# Side-chain swaps in a nanobody against an Acidobacteriaceae outer membrane beta-barrel protein

Target, an outer membrane beta-barrel protein from Acidobacteriaceae: MYRSCWKPSLMFAALLVASLFAQPASAQSYLKNSEVGLNVFGQFTSSSNGNGIEVKPLDSIGGQATFRHVYSPLLGYEAGYGYTRFSDRYSSYPFAIQHNVHEFEGSYLLSSPSLLGVRPFGLAGVSALLYAPTLNGGQNASAQARAAITFGVGGDFPILTSHFGLRVQYRGLYHQTPDYGDPRFKTGTWRLSSEPAVGAYLHF

Starting nanobody, numbered sequentially along the chain: EVQLVESGGGLVQAGGSLRLFCAASGFTISGDDVAWLRQAPGKRREWVALIGYGGDTDYADSVKDRFTISRDNAKNTVSLQMNSLKPEDTAIYFCARQDGNFDVLWGQGTQVTVSS

The predicted pose of the binder on its target:
């Protein structure tokens, strides 16, 4: 039974973390006003009804990774990647259609100074939502991209240091209902996906 | 010819059990999603249970914990075990499959009648 086998793994983790701080000086200066975040979100999408077709989405859970950079005291941007997997029931179709949904975000970020121990923020931008049918049906159908108007609000709660904290947010994604180019699924409607989230961030 | 054939329907008393079978002929069912749907008299057809080609299952809330869908690839069948049957479960039960291009094949249906 070996008692110290995890020490080399801890050293590798420390070396990997240290290599992030050994970036060239210009990259380190840019990274200094940056944050990375990881969130878990709930996905709650509105039903839509159009062209004689009703679409009822199911709720799901997803994950999101974000990168933020602040280039003035109140302004920055966020780039993000999110993933969730949920089903839509089309009234015209006897099966639920399950999607892998990849969410590629680019948003402007507006932050305010700390207020009662919280740093509030807002974001507005666009996302590309890639709806890919799952291996449980439709796996030979082409994935469909939908542009989304993206908006959100939230707050950061520093913990222990100014470099680490909790993030609570809401993100809305307003986009066309997917149809995969199939008339049986074509509603001609837009719908809102609501993504309340909690997570953590690391500030450089 | 490509078809699905349901069997196992019949009359049963409330609280009893039935097992429905959906047999595929002319194709291999293991590569497709299979669902059971039902239609009660005077009502629209509703979804009951699904088994994906990857083995994932899902159930309507009204039958969750009472019905179990399973697949037997050696026999090229999908079955629906229905326990704790209620009179409101009375309907014609259909199996259907979708392939990877959203194409649907329907069975002819089998009658399930639950008496009180």

All structures and binding effects described here were predicted by computation, and none was measured in a laboratory.

## The binder surface around target F95

The first mutant combined L50V and D103L, and predicted affinity fell far below that of the starting design. Binder L50, in CDR2, had rested against target F95, while D103, in CDR3, only grazed target Y93. The mutant could not be placed reliably on the target. The shorter valine may have left F95 less well covered, but the effects of the two swaps could not be separated.

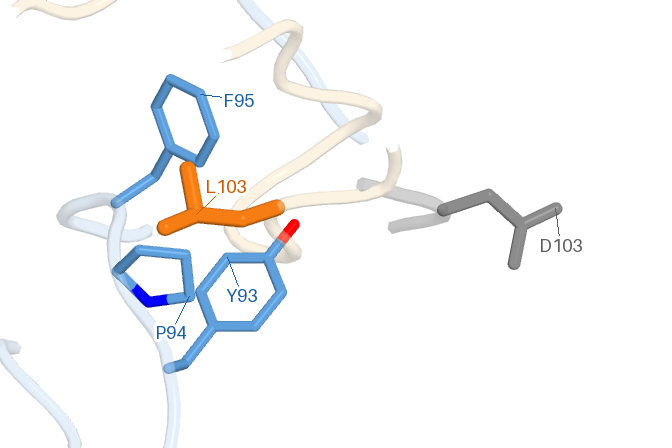
Binder D103L, laid onto the earlier pose near target Y93, P94 and F95, with the old side chain gray, the new one orange and target residues blue. These views use one predicted model apiece and draw its polar contacts as dashes; only those that persist from model to model count as bonds in the text.

A35T, N101T and V104S together made the nanobody much less likely to bind, by the model. Binder A35 in CDR1 had touched target F95, and in CDR3, N101 had lain against target N140 and V104 against target Y93, P94 and F95. No dependable binding mode emerged. The swaps at 35 and 104 both put hydroxyl groups against a largely nonpolar patch, where burying them was probably costly.

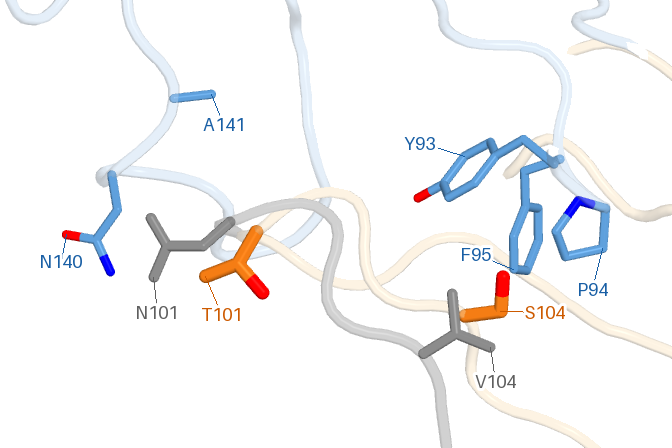
Binder V104S and N101T beside target Y93, P94, F95, N140 and A141.

A mutant carrying A35L, G54Y and G100T was inferior by the score, and its position on the target was uncertain. Leucine added bulk where binder A35 met target F95, whereas G54 in CDR2 had no consistent contact. Binder G100 had formed main-chain hydrogen bonds with the backbone of target Q139, N140 and A141. Glycine permits backbone angles that threonine disfavors, so that pairing may have suffered.

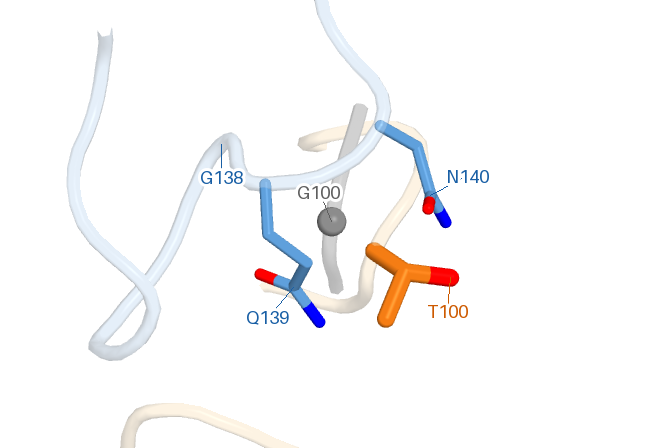
Binder G100T, laid onto the earlier pose near target G138, Q139 and N140.

## The CDRs along the target's L135–A141 loop

With the single swap D33Q, predicted affinity rose. Binder D33, in CDR1, had only brushed target F95, N136 and G137. Q33 packed against F95 and N136 and hydrogen-bonded to the N136 backbone, and the main chain of binder Y53 also gained a hydrogen bond to N136. Glutamine is longer than aspartate, uncharged and able to donate hydrogen bonds, which probably suited this neutral site. The mutant became the best design so far and the basis for the next swaps.

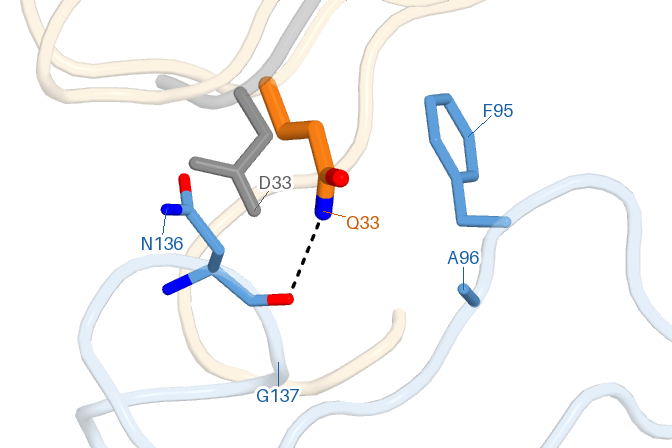
Binder D33Q beside target F95, A96, N136 and G137.

Three CDR3 swaps, Q98E, G100R and F102Y, were jointly predicted to destabilize the complex severely. Binder Q98 had hydrogen-bonded to target Y93 and packed against Y93 and F95, and G100 had paired with the backbone of target N140. Binder F102 had occupied a pocket formed by target Y93, I97, G137, G138, A141, Y180 and F185. The mutant gave no trustworthy pose. Arginine could have disturbed the loop, or the tyrosine hydroxyl could have crowded the pocket, but no single swap could be blamed.

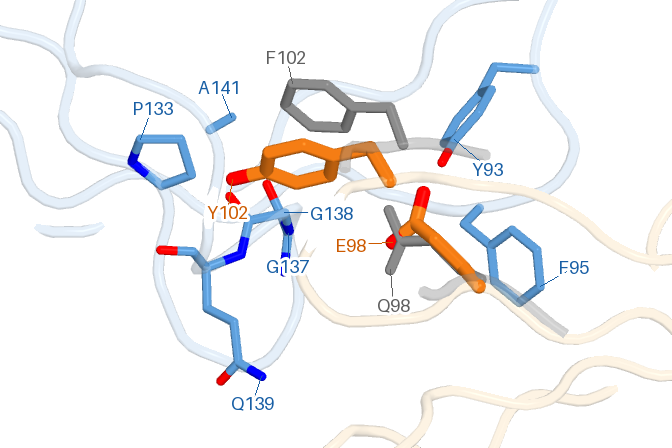
Binder F102Y and Q98E, laid onto the earlier pose near target Y93, F95, P133, G137, G138, Q139 and A141.

The mutant with A35L and Y53K was expected to be a much weaker binder, and the model could not settle on how it docked. Binder Y53, in CDR2, had packed against target L135, and lysine offered a flexible, charged chain in place of that ring. Leucine at binder position 35 may again have been too large for the space beside target F95.

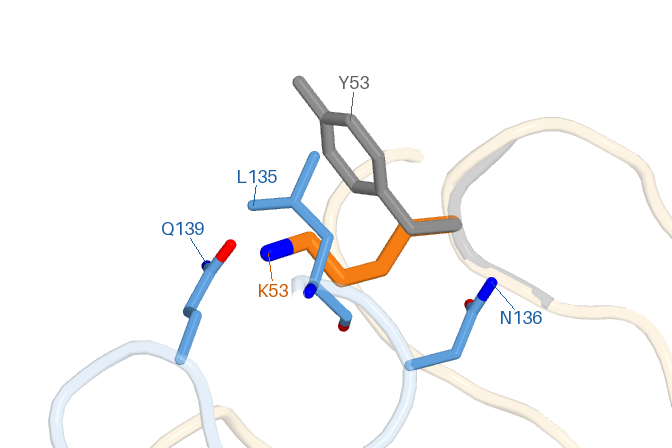
Binder Y53K, laid onto the earlier pose near target L135, N136 and Q139.

G31T, D32Y and G52T, made together, were superior by the score. The swapped residues themselves did little at the interface. In CDR1, binder position 31 lost a faint contact with target Q139 and Y32 picked one up, while in CDR2, T52 grazed target N136 as glycine had.

The larger changes lay elsewhere. Binder Q33 gained hydrogen bonds to target N136 and the target A96 backbone, and framework W47 gained one to the backbone of target P94. Binder Y53 lost its packing on target L135, binder A96 parted from target F95, and binder Q98 lost its hydrogen bond to target Y93. The swaps may have acted by reshaping the binder loops, although the contacts did not show which one mattered. All three were kept in the new best design so far.

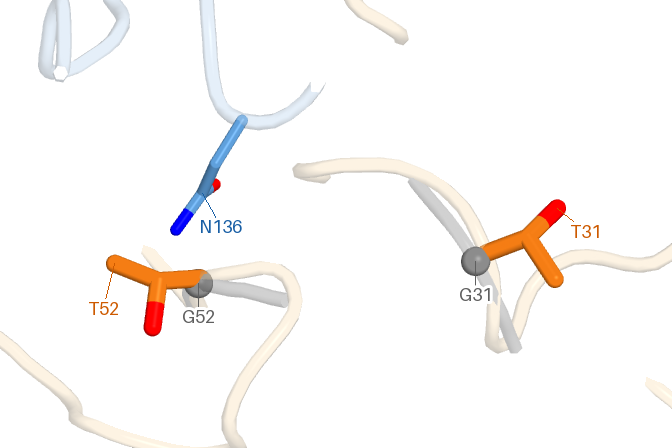
Binder G52T and G31T near target N136, with the old binder laid onto the new pose.

## CDR3 against target Y93 and its neighbors

F102A alone caused a steep fall in predicted affinity. The binder's phenyl ring had packed against target Y93, I97, A141, Y180 and F185, with its main chain hydrogen-bonded to target R184. With alanine, no reliable complex was predicted. A methyl group could fill little of this hydrophobic pocket, which suggested that the ring was a principal anchor.

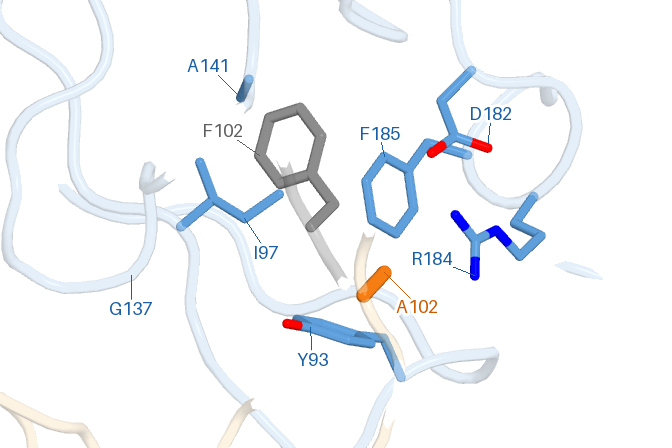
Binder F102A beside target Y93, I97, G137, A141, D182, R184 and F185.

Pairing Y53H with Q98Y left the nanobody far less likely to bind, by the model, and without a well-defined pose. Binder Y53 had lain against target N136. Binder Q98 had packed on target F95 while hydrogen-bonding to the backbone of target L135 and G137. A rigid tyrosine probably fitted poorly between these two target loops, though the smaller, more polar ring at 53 may have contributed.

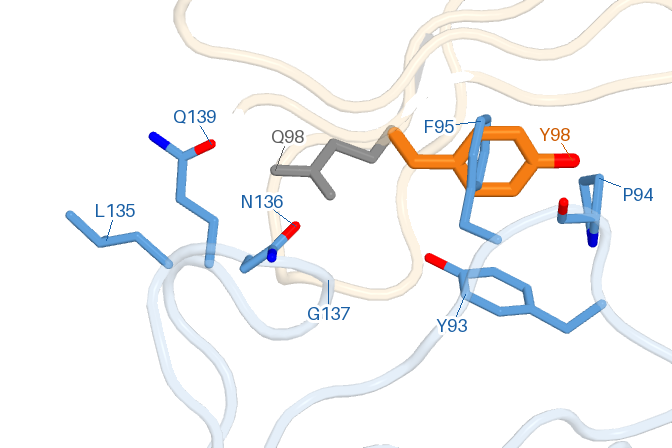
Binder Q98Y, laid onto the earlier pose near target Y93, P94, F95, L135, N136, G137 and Q139.

On its own, Q98F was predicted to destabilize the complex greatly, and again no credible docking was found. Phenylalanine could not replace the hydrogen bonds from binder Q98 to the backbone of target L135 and G137. An aromatic swap here was thus enough for a large predicted loss, despite the neighboring ring of target F95. Since tyrosine can form hydrogen bonds and had also fared badly, shape may have mattered as well as polarity.

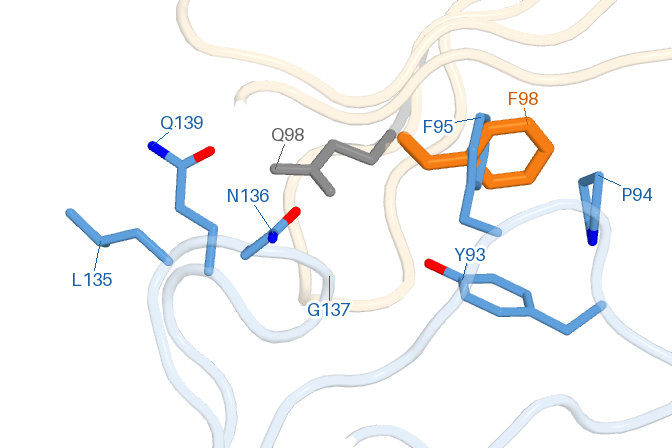
Binder Q98F, laid onto the earlier pose near target Y93, P94, F95, L135, N136, G137 and Q139.

The mutant with D56S and Q98E was expected to be a stronger binder than the best design so far. Binder position 56, in CDR2, had no lasting target contact with either side chain. E98 kept the packing on target F95 and gave up glutamine's bonds to the L135 and G137 backbone. Instead, it hydrogen-bonded to target Y93 and the G138 backbone and packed against Y93, G137 and G138. Binder L50 gained contact with target A96, and binder Y53 returned to target L135. Binder N101 shifted its backbone pairing from target Q139 to G138, while Q33 lost a hydrogen bond to target N136.

Glutamate retains the slender shape of glutamine and accepts hydrogen bonds well, making it the likelier contributor, although D56S was not tested separately. Its earlier poor showing may have reflected the accompanying G100R and F102Y, or the different parent design. Both swaps were carried forward.

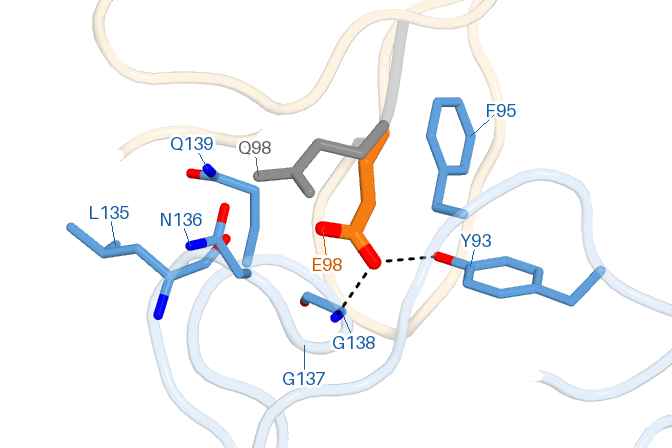
Binder Q98E beside target Y93, F95, L135, N136, G137, G138 and Q139.

## CDR1 and the edge of the interface

Predicted affinity dropped sharply with A35W and D103V, and the placement of the nanobody became unreliable. Binder A35 had sat against target F95, and D103 had lightly touched target Y93 and R184. Tryptophan was probably too bulky for the alanine site, while valine removed a charge near the target arginine. Every mutant altered at 35 or 103 had scored lower, but each had carried other swaps too.

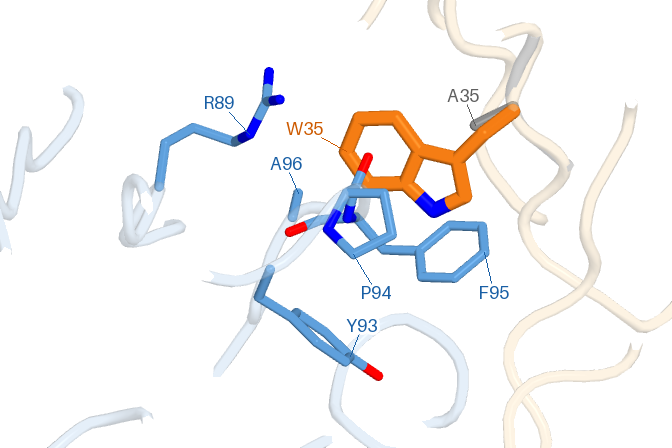
Binder A35W, laid onto the earlier pose near target R89, Y93, P94, F95 and A96.

The conservative CDR1 swap I29L proved inferior by the score. Neither isoleucine nor leucine made a persistent contact with the target, so the contacts did not explain the result. Altered packing beneath the binder loop was one possibility.

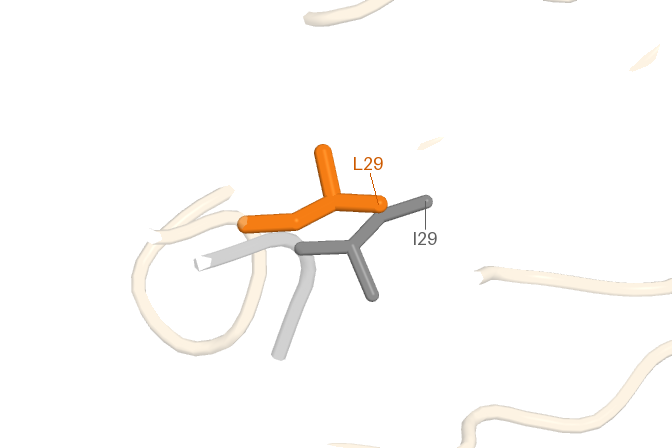
Binder I29L, with no target residue close enough to be drawn.

## The target pocket lined by I97, Y180 and F185

Y53S with F102H was predicted to destabilize the complex substantially. Binder S53 kept the main-chain hydrogen bond to target N136 but no longer reached L135. H102 still touched target Y93, I97, A141 and F185 and kept the backbone bond to R184, but lost G137, G138 and Y180. Binder E98 and N101 also lost packing and backbone pairing, respectively, with target G138, and T31 lost a main-chain bond to target Q139. Both swaps introduced smaller, more polar side chains, which probably weakened hydrophobic packing.

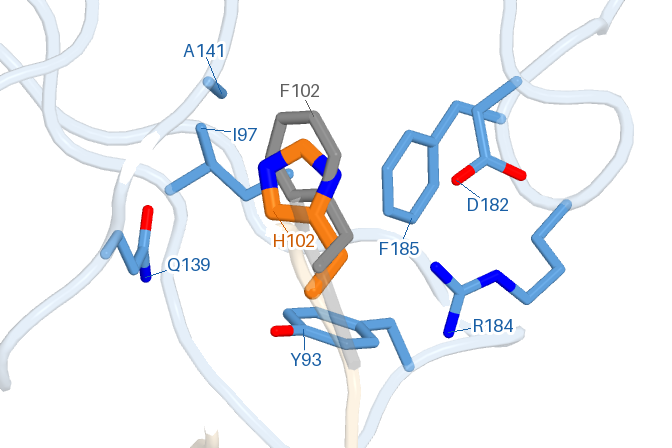
Binder F102H beside target Y93, I97, Q139, A141, D182, R184 and F185.

A mutant with T31V and F102L was much less likely to bind, by the model. Binder V31 lacked the main-chain hydrogen bond that T31 had made to target Q139, whereas L102 kept all of phenylalanine's pocket contacts except target G137. Binder Y32 lost its packing on target Q139, and Q33 its packing on N136. Binder L50 moved from target A96 toward R89, while the backbones of binder N101 and D103 gained bonds to target Q139 and Y93, respectively. These mixed changes did not fully account for so large a loss. Leucine may have filled the pocket less well than a flat ring, or CDR1 may have loosened.

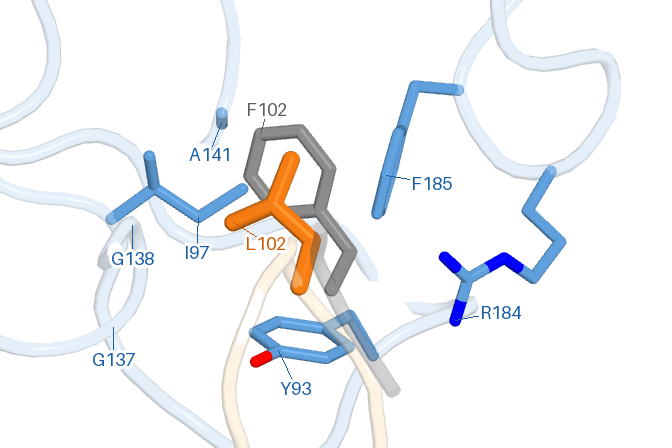
Binder F102L beside target Y93, I97, G137, G138, A141, R184 and F185.

## The assembled interface

The best design overall carried G31T, D32Y, D33Q, G52T, D56S and Q98E. It was expected to be a far stronger binder than the starting nanobody, and its interface was modelled with confidence.

Final sequence: EVQLVESGGGLVQAGGSLRLFCAASGFTISTYQVAWLRQAPGKRREWVALITYGGSTDYADSVKDRFTISRDNAKNTVSLQMNSLKPEDTAIYFCAREDGNFDVLWGQGTQVTVSS

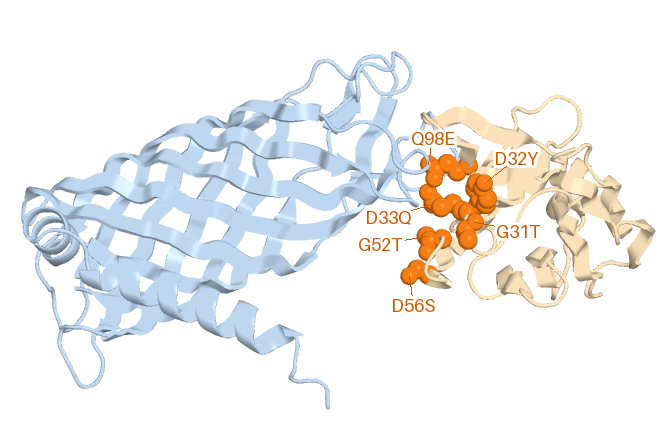
The whole final complex, with the target pale blue, the binder pale orange and side chains that differ from the start as orange spheres.

Against this target, the predictions favored phenylalanine at binder position 102, filling the pocket around target Y93, I97, A141, Y180 and F185. They favored slender, polar side chains where the target's loops exposed their backbone: glutamine at 33 for target A96 and N136, and glutamate or glutamine at 98 for target Y93 and the L135–G138 stretch. In the best design, target P94 and F95 were covered by nonpolar binder residues, including a small A35 alongside L37, W47, L50 and V104. Binder Y53 lay on target L135, T31 and Y32 met target Q139, and D58 formed a salt bridge with target R89.

The clearest predicted penalties came from removing the ring at binder position 102 or adding one at 98, and even leucine for I29 was disfavored. On weaker evidence from combined swaps, the predictions also argued against other replacements for F102, bulky or polar residues at 35, and giving up L50, Y53, G100, D103 or V104.